Side-chain choices in a nanobody against a bacterial competence/damage inducible protein

A surface assembled from helix, strand and loop poses a mixed chemical problem. On the target, a putative competence/damage inducible protein from bacteria, nonpolar side chains lie among histidines, lysines and exposed backbone groups. A binder must cover the nonpolar parts without leaving the polar ones cut off from water and short of hydrogen-bonding partners.

Target sequence: MDLQVEKIAKILVDRSARICLVESCTGGLISKMLTDIPGSSKWFECGLVTYSNESKIALVGVPSEVIAQYGAVSAETAKEMAMGALKRFDRCDYSISVTGIAGPGGGSVAKPVGTVFFGLGVRDEHGSISASVHGKHIKGESRDQIRDVSAKCALSLFLELFD

Starting nanobody (VHH) sequence: EVQLVESGGRLVRTGGSLRLSCAASGFTLRNYVAGWFRQAPGKEREVVAAILVQFDIPWHADFVKGRFTISRDNAKNTVYLQMNSLKPEDTAVYYCAAVRPALDFELPSEIEYWGQGTQVTVSS

Co-folded model of the target and the binder:
Amino acid sequence: MDLQVEKIAKILVDRSARICLVESCTGGLISKMLTDIPGSSKWFECGLVTYSNESKIALVGVPSEVIAQYGAVSAETAKEMAMGALKRFDRCDYSISVTGIAGPGGGSVAKPVGTVFFGLGVRDEHGSISASVHGKHIKGESRDQIRDVSAKCALSLFLELFD
Amino acid sequence: EVQLVESGGRLVRTGGSLRLSCAASGFTLRNYVAGWFRQAPGKEREVVAAILVQFDIPWHADFVKGRFTISRDNAKNTVYLQMNSLKPEDTAVYYCAAVRPALDFELPSEIEYWGQGTQVTVSS
Repeated sequence: MDLQVEKIAKILVDRSARICLVESCTGGLISKMLTDIPGSSKWFECGLVTYSNESKIALVGVPSEVIAQYGAVSAETAKEMAMGALKRFDRCDYSISVTGIAGPGGGSVAKPVGTVFFGLGVRDEHGSISASVHGKHIKGESRDQIRDVSAKCALSLFLELFD
Repeated sequence: EVQLVESGGRLVRTGGSLRLSCAASGFTLRNYVAGWFRQAPGKEREVVAAILVQFDIPWHADFVKGRFTISRDNAKNTVYLQMNSLKPEDTAVYYCAAVRPALDFELPSEIEYWGQGTQVTVSS
């Protein structure tokens, strides 16, 4: 049993809060890890795998101009993914978004393989939505390692909201 | 006025070390991809290293991997290139460059800001 997931489950239960995931490069790994906990339906609303640019637009409302200007792998897109999830699912208090380059291809000089952005969305007690964004260079020897480390990183970053 | 100013280029012996600095004025490097190109006589500019400054995500060309390290100092609005184990083929004018993250740093035609260059000469 993953200790990070157990901590997250306890926090969400104690706060009577719900979470939504918007994943891209992680392919559903974070949602899978969170739903490994029995009873997760009490706090887990939805996991969206917005793998294409069009699905980011269609499912969570990422503005097409943000993707055109900054790319699908960007702090700006990760922020819009997290914000969009909260706008779409009004029962959710938190969201996590992940977009990045798991490799082995797809990297560039500006955004090498292992570049991953995380959005952390929060709905406050007044209903206002905000999001913080983190960018990381995830090191790994394989696509699978980069995806796995990215999923764990997302959970760690989410936990930091409650420190 | 908007500008990038390189410093630190000089003559060094093979095997030596050198650190280049690139300070920005008139804009904040934090919002950019910044880095270094070099140009040897009779050759085209080639990308050496870059960094997505806001998130400290570095990239290095294969021909300098393990020898050069790009870094940033947000407080000084400056990026650095630490150059170790220098070889005569590293002799070139080194140019600082910056571009918004939405554009391609590898394409010189897309670079928004160029420095004037600093000469690095590596003697045998």

All structures and binding effects described here come from computation rather than measurement. Residues are numbered sequentially along each chain, not by an antibody scheme.

The starting binder meets the target mainly through two complementarity-determining regions (CDRs), with Phe55, Ile57 and Trp59 in CDR2 and Phe105 and Glu106 in CDR3. Each design is made from, and compared with, the best one so far, called the template.

1. D104P replaces a CDR3 aspartate that has no stable contact with the target. The prediction is that it enhances binding, and the design becomes the template. Pro104 makes no lasting contact either, so the benefit may be indirect: proline restricts the backbone and could steady the loop.

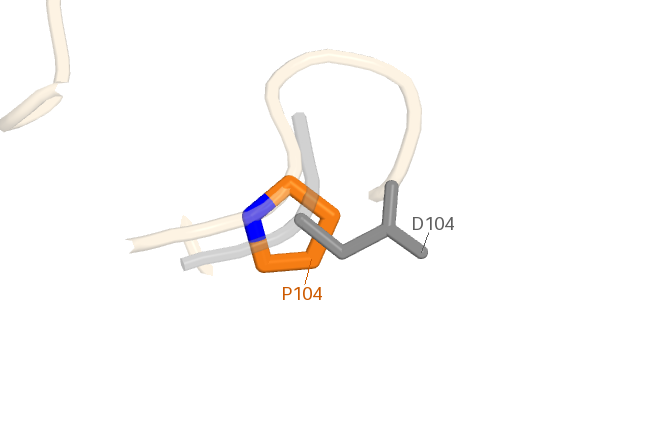
D104P, with the old side chain gray and the new one orange; target residues, blue in close-ups, are too distant to be drawn here. In every panel, a dashed line is a polar contact in that particular model; the discussion ignores those that don't recur across predictions.

2. E106D shortens a CDR3 glutamate that rests against target Val109. One would expect this variant to bind about as tightly as the template, which is retained. Asp106 keeps both the charge and the contact with Val109, suggesting that the extra methylene adds little.

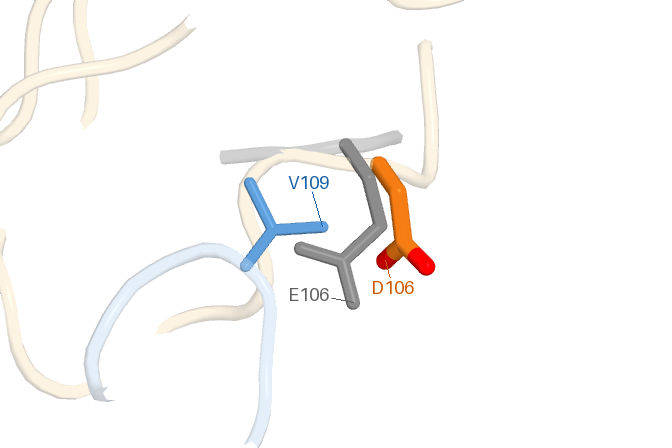
E106D beside target Val109.

3. L52I alters a CDR2 leucine that grazes target Ala110 and Phe117. Placed in the template, it shifts predicted binding very unfavorably and is dropped. Ile52 settles against Ala110, and binder Ala102 gains contact with target Gln69, neither of which explains the loss. Branching at the β-carbon may strain this part of CDR2.

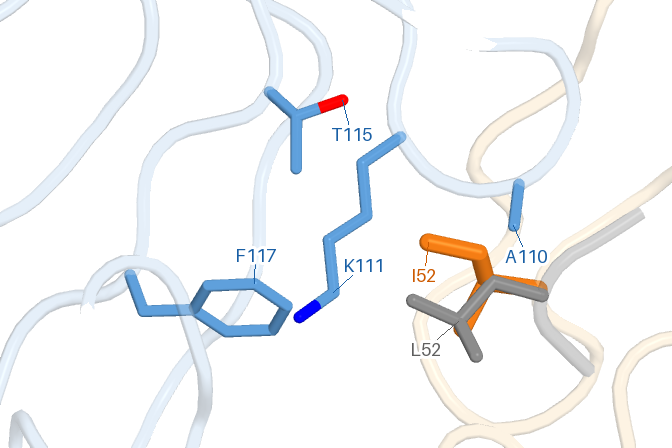
L52I with target Ala110, Lys111, Thr115 and Phe117.

4. A102N enlarges a CDR3 alanine that only just reaches target Gln69. It would seem to leave predicted affinity higher, and it is carried forward. Asn102 hydrogen-bonds to the backbone of Gln69 and lies against both Gln69 and Tyr70. A longer polar side chain probably spans a gap that alanine leaves open.

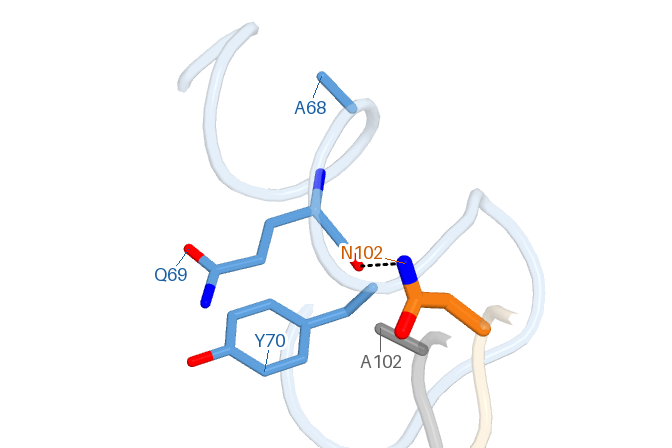
A102N with target Ala68, Gln69 and Tyr70.

5. F55Y adds a hydroxyl to the CDR2 ring that covers target Ala75, Phe117, His134 and Gly135. When it is put into the binder, computed affinity roughly holds, and the template keeps Phe55. Tyr55 covers the same residues, so the ring appears to matter more than the hydroxyl.

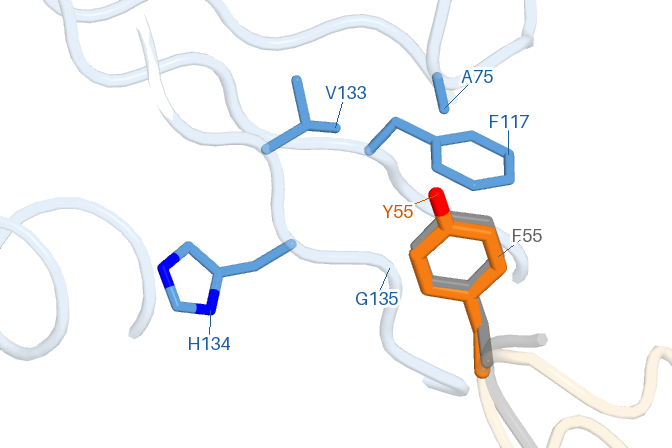
F55Y with target Ala75, Phe117, Val133, His134 and Gly135.

6. R30I/Q54R/L107K changes residues in CDR1, CDR2 and CDR3 respectively, none in sustained contact with the target. Bearing these mutations, the binder is predicted to bind more strongly, and all three enter the template. Arg54 brushes target Ala75, while Ile30 and Lys107 find no regular partner. These contacts do not explain the gain, and no single mutation can be credited.

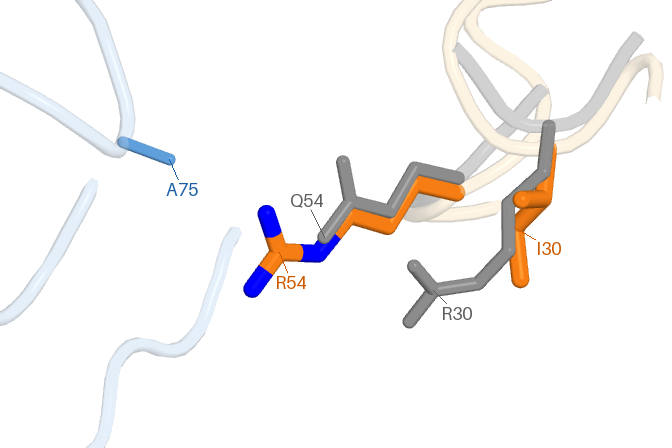
Q54R and R30I, with target Ala75.

7. I57R puts a charge in place of the CDR2 isoleucine nestled against target Pro112, Lys136 and His137. The prediction is greatly reduced binding, so Ile57 stays. The variant cannot be placed reliably on the target, leaving its contacts unknown. A long cation plausibly fits poorly where a compact hydrocarbon sits, especially near a lysine.

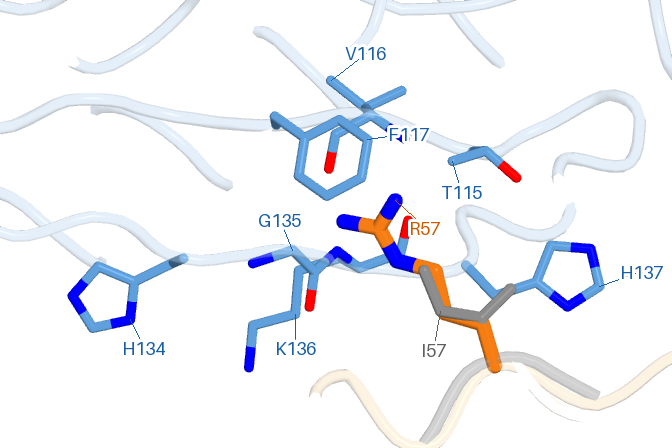
I57R laid onto the template's pose, with target Thr115 to Phe117 and His134 to His137.

8. V33L/R54P/E106G replaces Val33 in CDR1, which contacts target Ala110; Arg54 in CDR2, which brushes target Ala75; and Glu106 in CDR3, which rests on target Val109. One would expect this variant to bind far more weakly than the template, and it is set aside. No dependable bound arrangement emerges. Proline could distort CDR2, glycine loosen CDR3 or leucine crowd its neighbors, but the effects cannot be separated.

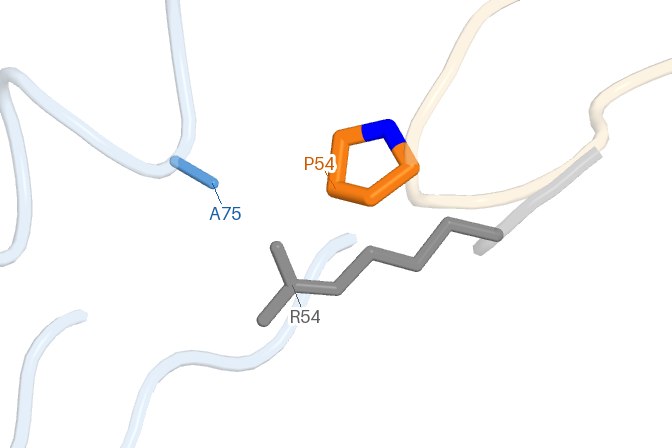
R54P beside target Ala75.

9. L52N substitutes an amide for the CDR2 leucine that lightly touches target Ala110 and Phe117. Placed in the template, it shifts modelled binding favorably and is kept. Asn52 has no persistent target contact, so the cause is uncertain. Like leucine, and unlike isoleucine, asparagine is unbranched at the β-carbon, and its smaller, polar end may suit the loop better.

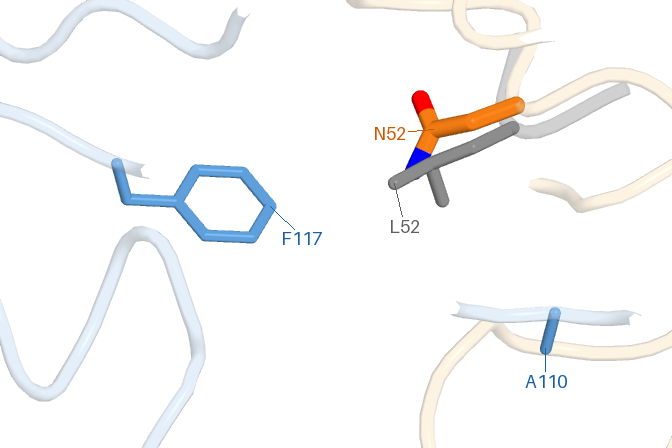
L52N with target Ala110 and Phe117.

10. F55W enlarges the CDR2 ring lying on target Ala75, Phe117, His134 and Gly135. It would seem to leave predicted affinity about where it was, and the template stands. Trp55 keeps those contacts and also reaches target Val133. The patch apparently accepts a larger aromatic group without rewarding it.

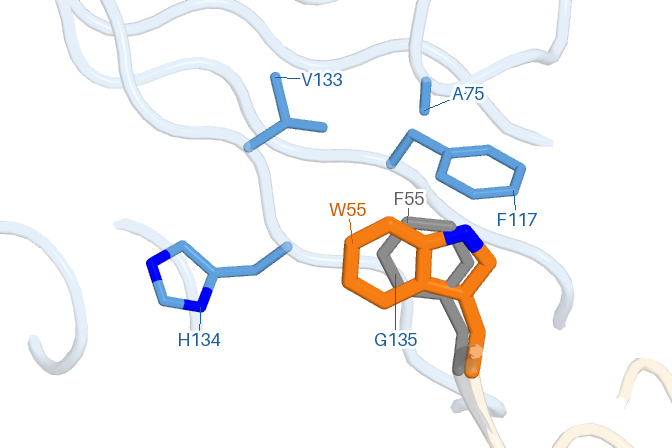
F55W with target Ala75, Phe117, Val133, His134 and Gly135.

11. R54T replaces a CDR2 arginine that has no stable target contact in the current template. When it is put into the binder, computed affinity falls steeply, so Arg54 remains. Thr54 also lacks a partner, and binder Val33 loses its contact with target Ala110. So small a contact change hardly explains the drop, which may reflect the lost charge or an altered loop shape.

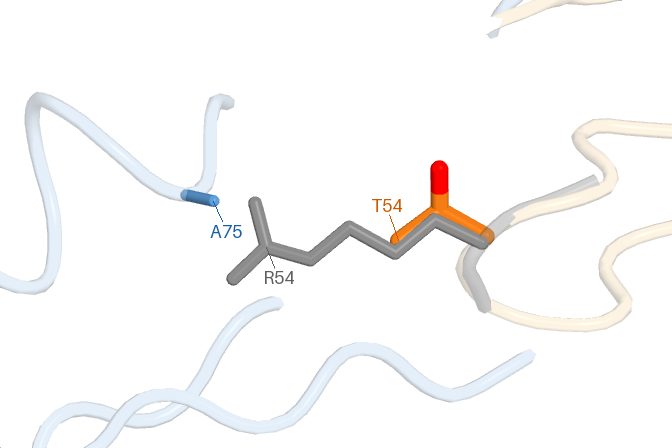
R54T beside target Ala75.

12. P101F exchanges a CDR3 proline that skims target Ala110 and Lys111 for an aromatic residue. Bearing this mutation, the binder is predicted to bind with essentially unchanged strength, and Pro101 is retained. Phe101 lies against target Tyr70 and Glu76, and binder Glu106 gains a hydrogen bond to the backbone of target Val109. Losing proline's rigidity may offset these additions.

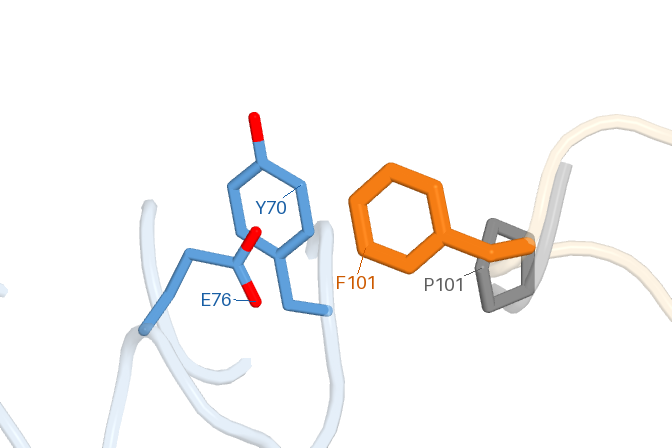
P101F with target Tyr70 and Glu76.

13. N102H replaces the CDR3 asparagine that hydrogen-bonds to the backbone of target Gln69 and leans on Tyr70. The prediction is little effect on binding, so the template is unchanged. His102 contacts both residues without that hydrogen bond, and binder Val33 loses touch with target Ala110. Filling this space with a polar group may count for more than the particular bond.

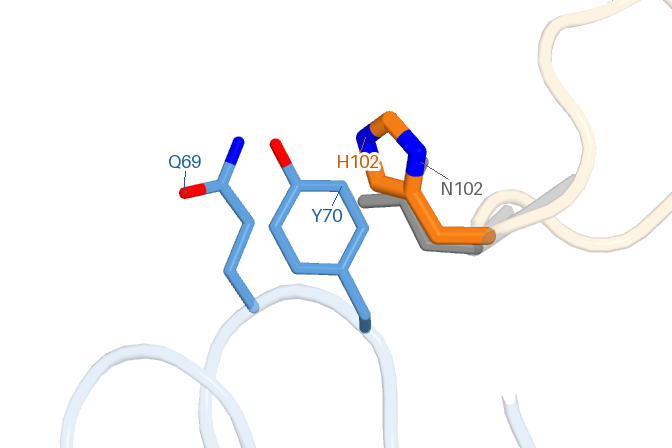
N102H with target Gln69 and Tyr70.

14. V99N puts a polar residue in place of a CDR3 valine with no lasting target contact. One would expect this variant to bind more tightly than the template, which it replaces. Asn99 does not engage the target, but binder Glu106 gains a hydrogen bond to the backbone of target Val109, while binder Val33 parts from target Ala110. A subtle resettling of CDR3 is a possible cause.

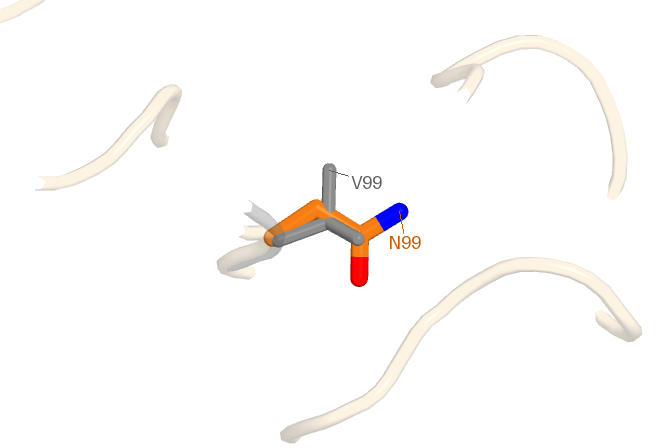
V99N, with no target residue near enough to be drawn.

15. E106D now shortens a CDR3 glutamate that both rests on target Val109 and hydrogen-bonds to its backbone. Placed in this template, it leaves predicted binding about where it was and is not adopted. Asp106 touches Val109 without the bond, and binder Asn102 gains packing against target Gln69. Either the bond is worth little or the new packing compensates.

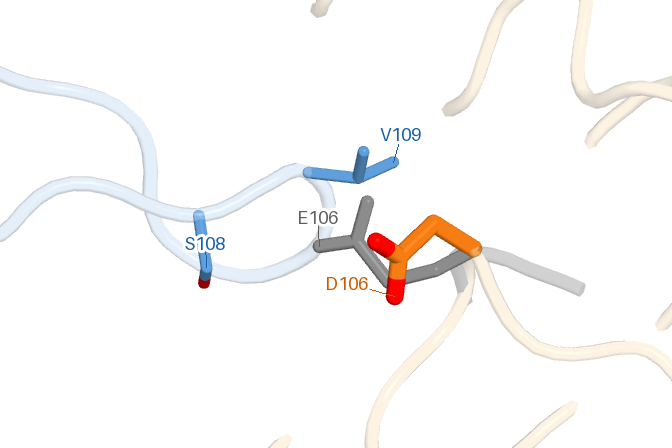
E106D with target Ser108 and Val109.

16. R54Y swaps the CDR2 arginine, now in glancing contact with target Val133, for a neutral ring. It would seem to leave computed affinity much lower, and it is discarded. Tyr54 finds no steady partner, and binder Asn102 loses its hydrogen bond to target Gln69. Since design 13 tolerates losing that bond, the loss of arginine's charge or flexibility is a likelier cause, as it may be with threonine.

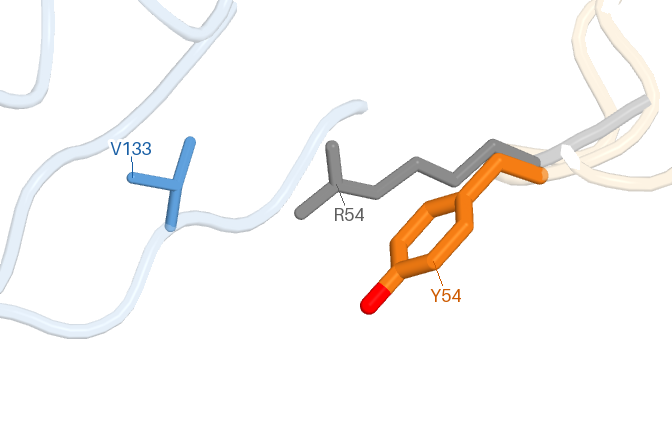
R54Y beside target Val133.

17. F55L/P58Y/E106R changes three interface residues. In CDR2, Phe55 covers target Ala75, Phe117, His134 and Gly135, and Pro58 meets target His137; in CDR3, Glu106 touches and hydrogen-bonds to target Val109. When these mutations are put into the binder, predicted affinity falls sharply, and the template stands. The complex is too uncertain for contacts to be assigned. Loss of the aromatic ring, a reshaped CDR2 or the charge reversal could each contribute.

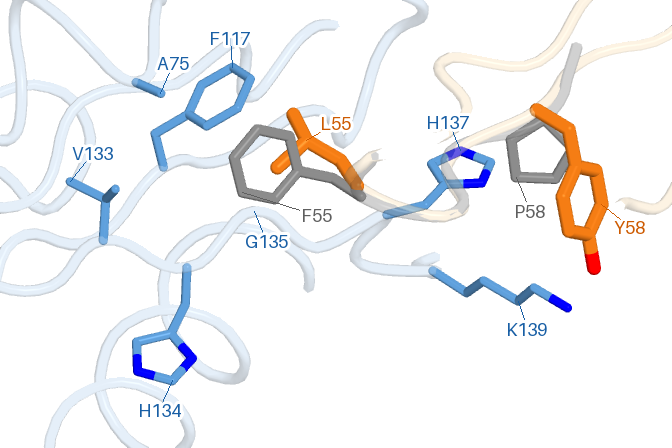
F55L and P58Y with target residues including Ala75, Phe117, His134, Gly135 and His137.

The best of the series is design 14, which carries R30I/L52N/Q54R/V99N/A102N/D104P/L107K. It is predicted to bind far better than the starting nanobody, and its interface is modelled with confidence.

Final sequence: EVQLVESGGRLVRTGGSLRLSCAASGFTLINYVAGWFRQAPGKEREVVAAINVRFDIPWHADFVKGRFTISRDNAKNTVYLQMNSLKPEDTAVYYCAANRPNLPFEKPSEIEYWGQGTQVTVSS

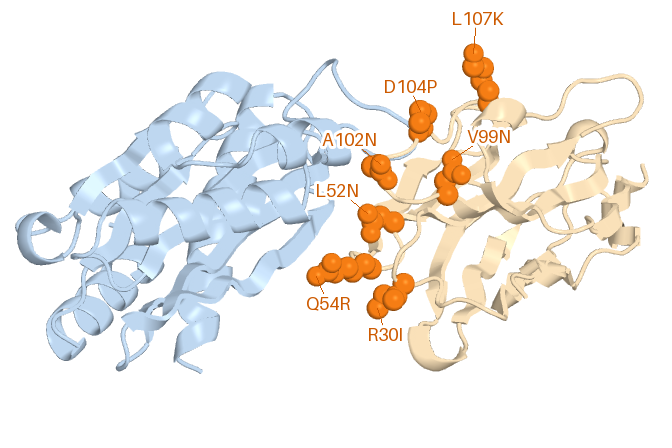
The whole final complex, with the target pale blue, the binder pale orange and the side chains that differ from the start as orange spheres.

Against this target, the predictions favor a largely nonpolar CDR2 face. Binder position 55 suits an aromatic ring over target Ala75, Phe117, His134 and Gly135, with Phe, Tyr and Trp about equal. Ile57 supplies compact hydrocarbon against target Pro112, Phe117 and Gly135 to His137, with Pro58 alongside. Target Val109 is surrounded by binder Trp59, Phe105, Glu106 and framework Val47, and either acidic residue serves at 106. Position 102 is best filled by a polar side chain, Asn or His, long enough to reach target Gln69 and Tyr70.

The predictions also favor several binder residues with little or no direct contact: Asn52, Arg54, Asn99 and Pro104. They disfavor isoleucine at 52, threonine or tyrosine at 54, arginine at 57, and the combinations V33L/R54P/E106G and F55L/P58Y/E106R. Added contacts alone, as with Trp55 or Phe101, bring no clear predicted gain, so the residues that may shape the loops deserve as much attention as those that touch the target.